Editing a minibinder against a YdhG-like domain

The starting design was a 64-residue helical minibinder, modelled against the strands and neighbouring loops of a YdhG-like domain-containing protein from a Flavobacteriaceae bacterium. All structures and binding outcomes described here were predicted by computation, and none was measured.

Target sequence: MLNPTENYFLRQKEPYQSIMLYIRSLLLKPALGIVEKHKYGIPFYYANNKPLCYLNVLKGTRFVDIAFVKGKELKKEFPILKDYKNRKFTRSLQLEKIEDLDEGAFLSIVRSSIELNQKKIALKQ

Starting binder: MSKQDELLNRADKLYDEVEKELKGKDKKILAALLAFAILNFDDFKEMEKFLDYVEKLVKEKKKQ

The target's Y40 sat between the binder's first two helices, surrounded by A11, D12, Y15, A35 and I38. Along helix 1, D5 and D16 formed salt bridges with target lysines, and L8 lay against the target's P51 and V69. L39 in helix 2 covered the target's I42 and Y54, while F44 in helix 3 met the target's F89. Each mutant was made from, and compared with, the best design so far, called the baseline.

The first mutant was D12Q/A35L. D12 had hydrogen-bonded to the target's Y40 and Y46, and A35 had rested against Y40. The mutant ranked far lower, with no reliable bound arrangement. Two longer side chains may have crowded the tyrosine, and the loss of the aspartate's charge may also have mattered.

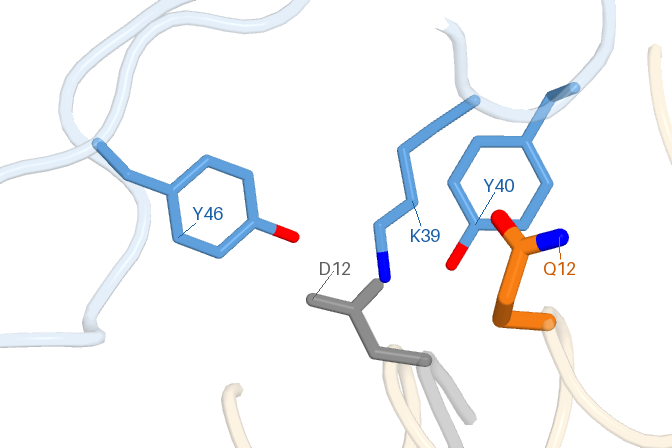
D12Q near target K39, Y40 and Y46, with the old side chain gray, the new one orange and target residues blue. Each close-up shows one of several predicted models, with close polar atoms joined by dashes; the text counts only contacts that most of the models share.

F41E/D42N changed the loop after helix 2, where F41 had no lasting contact and D42 only grazed target residues N86 to F89. It ranked higher and became the baseline. E41 lay against the target's R87 and T90, hydrogen-bonding to the backbone of K88, F89 and T90 and to the T90 side chain. N42 remained peripheral, and binder D12 lost a hydrogen bond to target Y40. A carboxylate suits exposed backbone amides, a plausible source of the gain, although the edits were not separated.

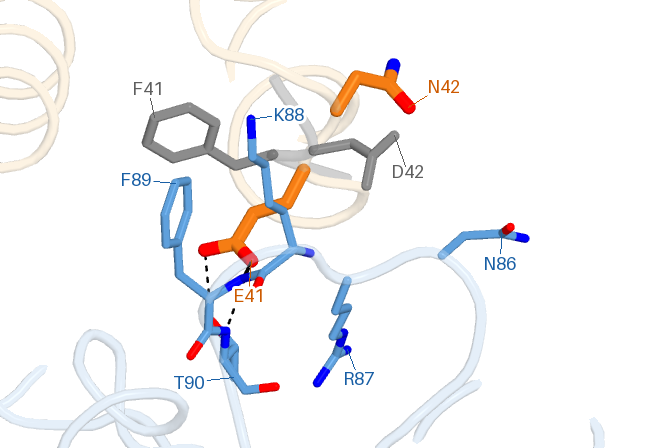
F41E/D42N beside the target stretch from N86 to T90.

In helix 1, Q4I/A11E/D12N replaced Q4, which had hydrogen-bonded to the target's V69 backbone, and two residues with backbone hydrogen bonds to target Y40. The result ranked far lower and had no dependable pose. Glutamate probably fitted poorly in the alanine's space, and asparagine could not keep the salt bridge that D12 now made with target K39.

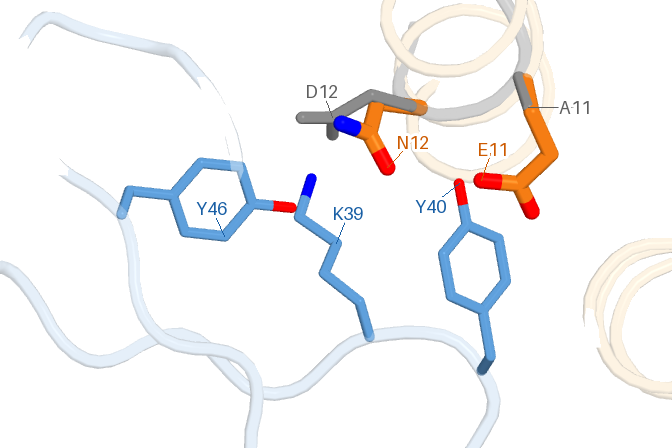
D12N and A11E laid onto the earlier design's pose, with target K39, Y40 and Y46.

A11D/A35G altered both alanines flanking the target's Y40. This pair ranked lower. D11 hydrogen-bonded to the tyrosine, but G35 hardly reached it. The new bond may not have repaid the cost of enclosing a charge, and glycine both removed a packing methyl group and could have loosened helix 2.

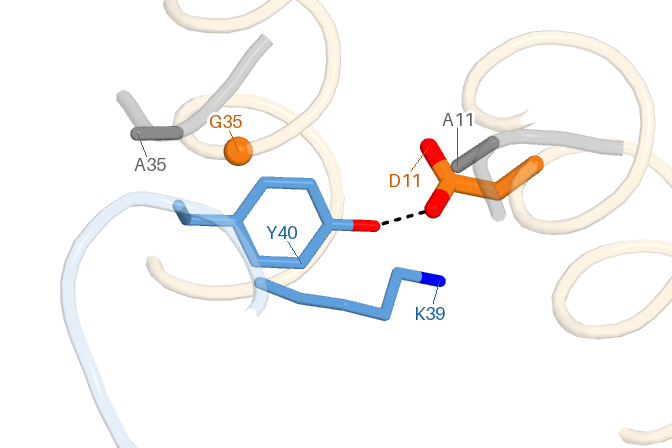
A11D/A35G with target K39 and Y40.

A11S/F44L edited the alanine beside target Y40 and the helix 3 phenylalanine resting on target F89. The ranking was essentially unchanged, so the baseline stayed. S11 kept the backbone hydrogen bond and added another to Y40, L44 still met F89, and binder D12 traded its salt bridge for a hydrogen bond to Y40. Both sites seemed to tolerate a conservative replacement.

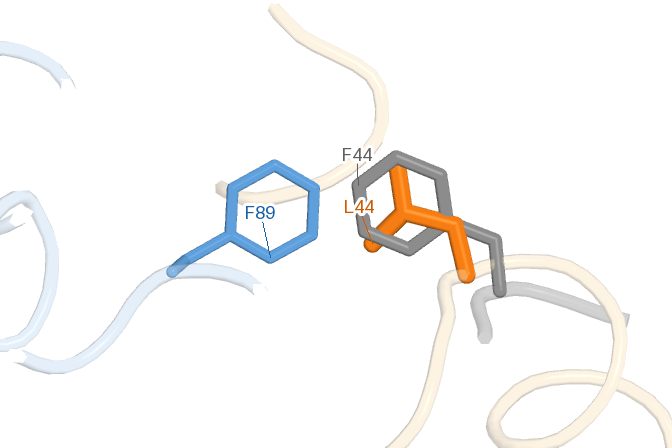
Binder edit F44L beside target F89.

I38F/L39F/E41F put phenylalanines at the end of helix 2 and in the following loop. I38 had touched target Y40, L39 the target's I42, F44 and Y54, and E41 the target stretch from R87 to T90. The mutant ranked about level and was not kept. F38 additionally reached target F44 and F39 reached Y40. F41 made no stable contact, though binder N42 picked up the target's K88 backbone. Wider hydrophobic coverage may have offset the lost glutamate bonds.

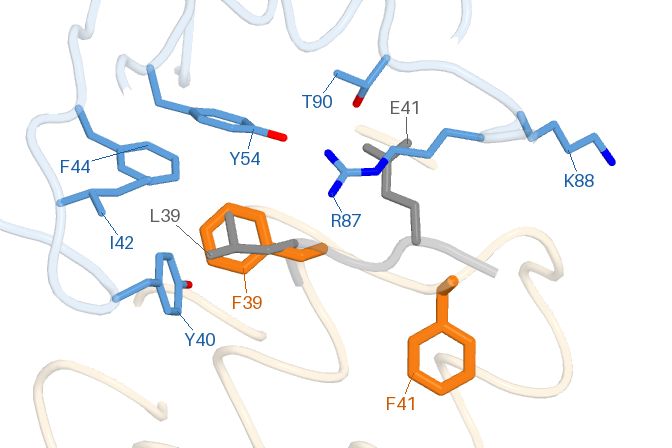
L39F and E41F with target Y40, I42, F44, Y54, R87, K88 and T90.

D12E/E41K lengthened the acid facing the target's K39, Y40 and Y46 and reversed the charge beside its R87 and T90. It ranked lower. E12 kept the aspartate's partners, but K41 only skimmed the target loop, and binder L8 and A11 lost contacts with target P51 and Y40, respectively. Lysine was probably unwelcome near the target's R87 and K88, and the longer acid may have nudged helix 1.

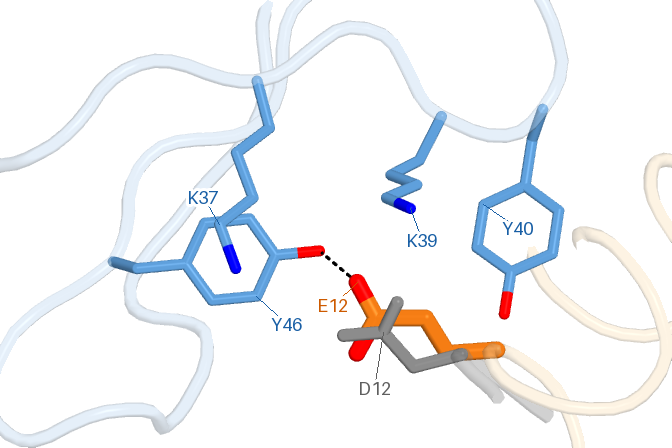
D12E among target K37, K39, Y40 and Y46.

Next came D12M/L34N, which replaced that same aspartate and a helix 2 leucine lying against target Y40. The mutant ranked far lower, and no convincing complex emerged. A likely reason was mismatched polarity at both sites: methionine could not reproduce the acid's polar bonds, and asparagine offered the aromatic ring little nonpolar surface.

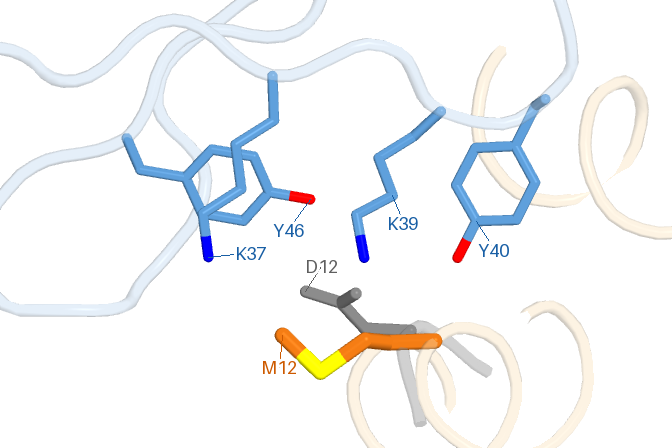
D12M superimposed on the earlier design's pose, with target K37, K39, Y40 and Y46.

D12T/E41Y exchanged two acids for hydroxyl-bearing residues. D12 had paired with target K39, and E41 had held the target backbone from K88 to T90. This combination ranked far below the baseline and could not be placed reliably. Removing charged hydrogen-bond acceptors from two separate patches may have left too little to orient the binder.

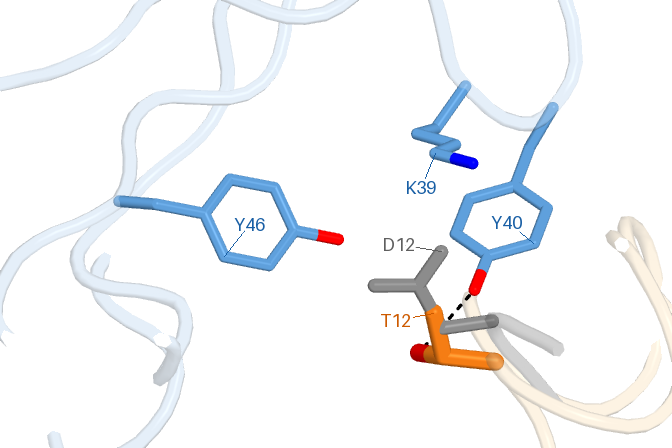
D12T near target K39, Y40 and Y46.

In N9F/I38V, the helix 1 asparagine had lacked a regular target partner, while I38 had leaned on target Y40. The mutant ranked higher, and both edits were carried forward. F9 likewise had no regular partner, and V38 still touched Y40. Binder Y15 gained a hydrogen bond to the target's G41 backbone, while D12 stopped packing against target Y46. The smaller valine may have let the helices settle differently, but the contacts did not clearly explain the gain.

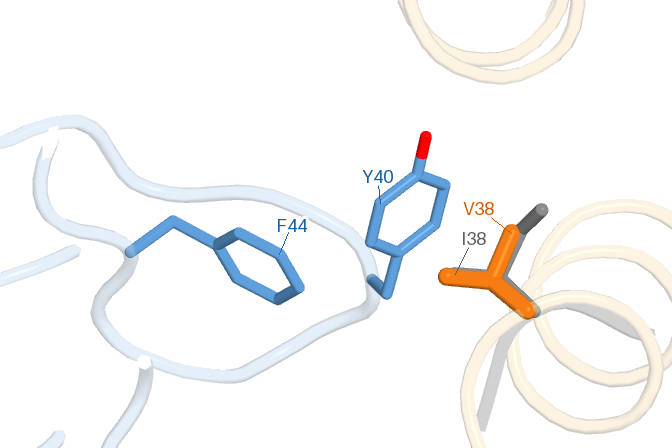
I38V beside target Y40 and F44.

Q4E/D16E placed glutamates at either end of the contact face of helix 1. Q4 had touched the target's V69 backbone and F89, and D16 had formed a salt bridge with its K39. The pair ranked far lower, without a trustworthy pose. Glutamate cannot donate a hydrogen bond as glutamine does, and a longer acid might have met K39 less well, though neither readily accounted for so large a drop.

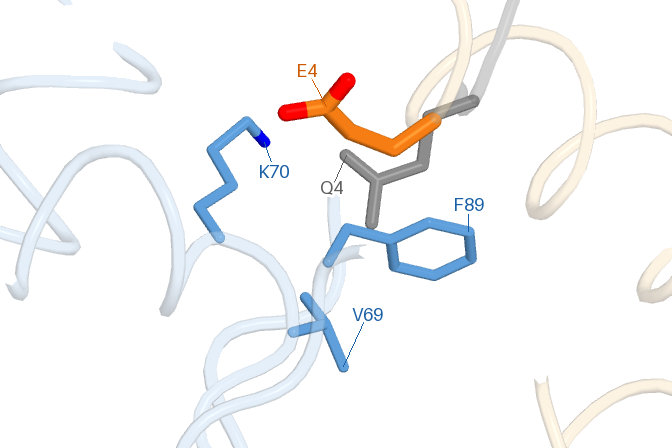
Q4E with target V69, K70 and F89.

D16P/E41D changed the partner of target K39 and shortened the acid reaching the target's F89 and T90. It ranked far lower, and its placement on the target was uncertain. Proline removed the charge and probably distorted helix 1, while aspartate may have fallen short of the target backbone.

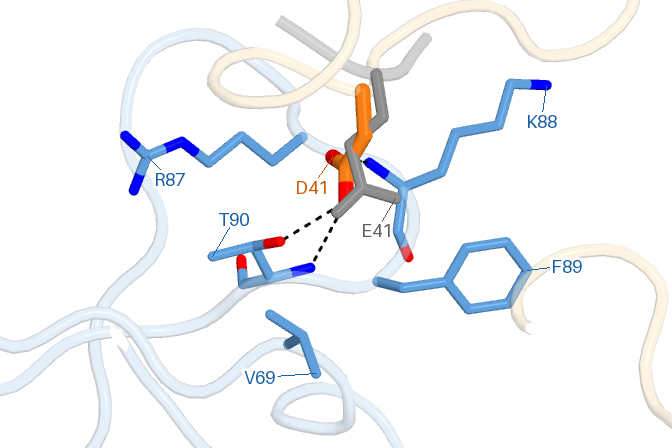
E41D near target V69 and R87 to T90.

Q4E/N40G/E41Q edited the glutamine bonded to target V69, a helix 2 asparagine with no persistent contact, and the glutamate bonded to target F89 and T90. The mutant ranked lower. E4 stayed against F89 but lost the V69 bond, and neither G40 nor Q41 held on to the target. Binder L8 gained contact with F89. A charge beside that nonpolar ring may have been costly, as may a flexible glycine at the end of the helix.

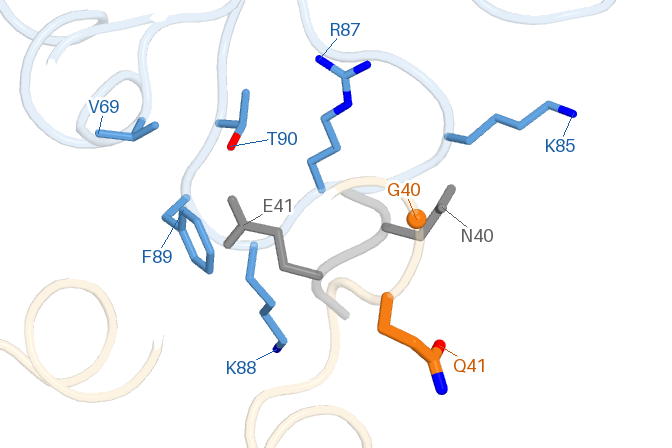
E41Q and N40G with target V69, K85 and R87 to T90.

Y15Q/V38N introduced two amides around target Y40. Y15 had lain against the target's K39 and Y40 and hydrogen-bonded to the backbone of Y40 and G41, while V38 had met Y40 from helix 2. The design ranked far lower, with no well-defined complex. The amides probably could not replace the aromatic and aliphatic surfaces enclosing the target tyrosine.

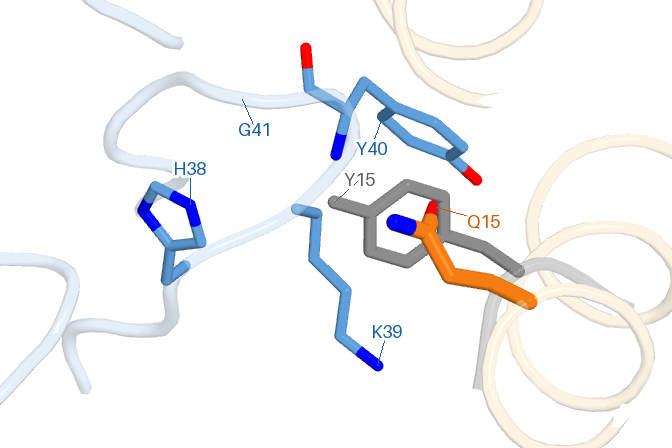
Y15Q laid onto the earlier design's pose, with target H38, K39, Y40 and G41.

L39D/N42D added acids where L39 had covered the target's I42, F44 and Y54 and where N42 had just brushed its K88. This mutant ranked far lower and yielded no reliable pose. A carboxylate on that hydrophobic patch was the likelier cause, since the starting design had docked with D42 present.

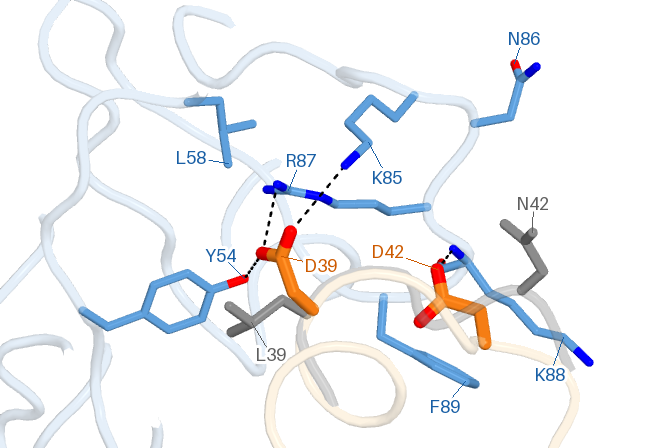
L39D/N42D with target Y54, L58 and K85 to F89.

A11I/Y15M made two helix 1 positions more hydrophobic. A11 had shared a backbone hydrogen bond with target Y40, and Y15 had both packed and hydrogen-bonded along target K39 to G41. The ranking was far lower, and the binder found no consistent seat. Branched isoleucine may have obstructed Y40, while methionine lacked both the ring and the hydroxyl of Y15.

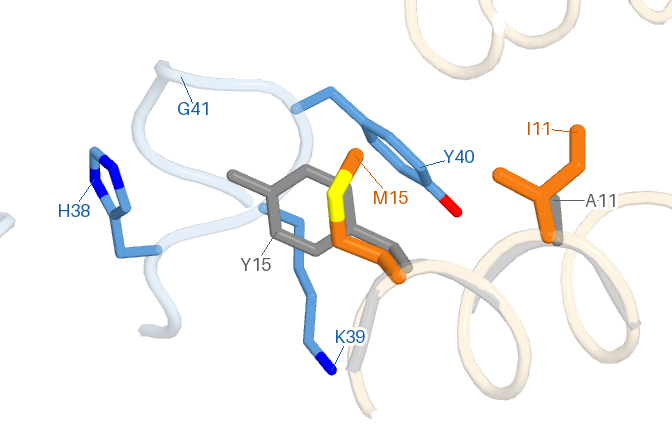
Y15M and A11I superimposed on the earlier design's pose, with target H38 to G41.

D16L/L34V/L39F replaced the acid paired with target K39, the leucine on target Y40, and the leucine on the target's I42, F44 and Y54. It ranked far lower, although a complex was still modelled. V34 kept its contact and F39 added Y40, but L16 had no stable partner, and binder A11 and D12 lost their backbone hydrogen bonds with Y40. Because L39F had been tolerated in another combination, a looser hold by helix 1 seemed the better explanation.

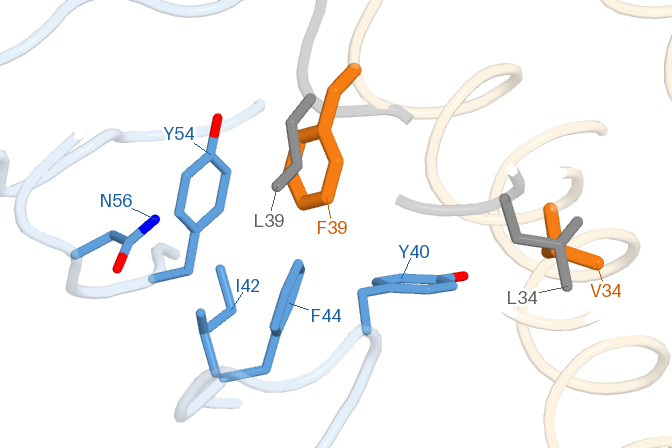
L39F and L34V with target Y40, I42, F44, Y54 and N56.

Q4M/K23S/E41L changed the glutamine at target V69 and F89, a loop lysine without a lasting contact, and the glutamate bonded to target F89 and T90. The mutant ranked higher and became the baseline. M4 lay against the target's K70 and F89, S23 made no regular contact, and L41 only grazed K88 and F89. Binder D12 left target K39, packed against Y40 and Y46, and regained a hydrogen bond to Y40. Methionine's flexible nonpolar chain plausibly suited the lysine stem and aromatic ring, but no edit was isolated, and the contacts did not fully explain a gain despite the lost bonds at positions 4 and 41.

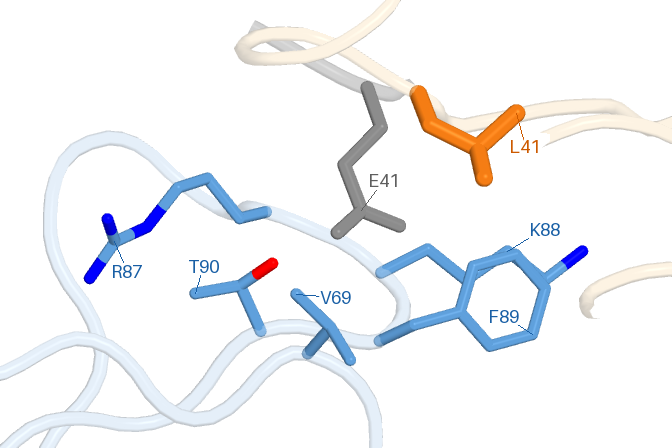
E41L near target V69 and R87 to T90.

That mutant was the best design overall, carrying Q4M/N9F/K23S/I38V/F41L/D42N relative to the start. It ranked far higher than the starting design and had a confidently predicted interface, in which N42 hydrogen-bonded to the target's K88 backbone.

Final binder: MSKMDELLFRADKLYDEVEKELSGKDKKILAALLAFAVLNLNDFKEMEKFLDYVEKLVKEKKKQ

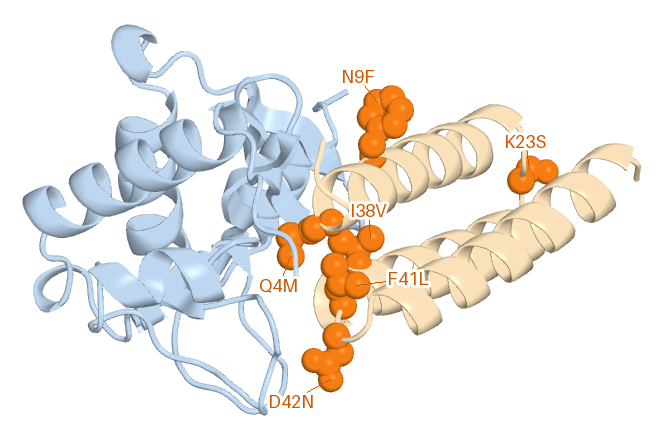
The whole final complex, with the target pale blue, the binder pale orange and side chains that differ from the start as orange spheres.

Taken together, the predictions favored a binder that enclosed the target's Y40 between two helices. That meant a small residue at binder position 11, alanine at 35, tyrosine at 15, and nonpolar side chains at 34 and 38. They also favored aspartate at 12, facing target Y40 and Y46, and at 16, facing target K39. Every mutant that changed either ranked lower, though always alongside other edits. Binder D5, paired with target K50 and K70, and L8, on target P51, were never varied.

Around that core, the predictions favored hydrophobic residues at binder position 39, over the target's I42, F44 and Y54, and at binder position 44, against target F89, with methionine at 4 nearby. Position 41 was less settled, since both glutamate and leucine appeared in improved designs. The things to avoid, as far as combined edits could show, were bulk or charge at 11, polar replacements at 34, 38 or 39, loss of Y15, glutamate at 4, proline or glycine in the contacting helices, and a positive charge facing the target's R87 and K88.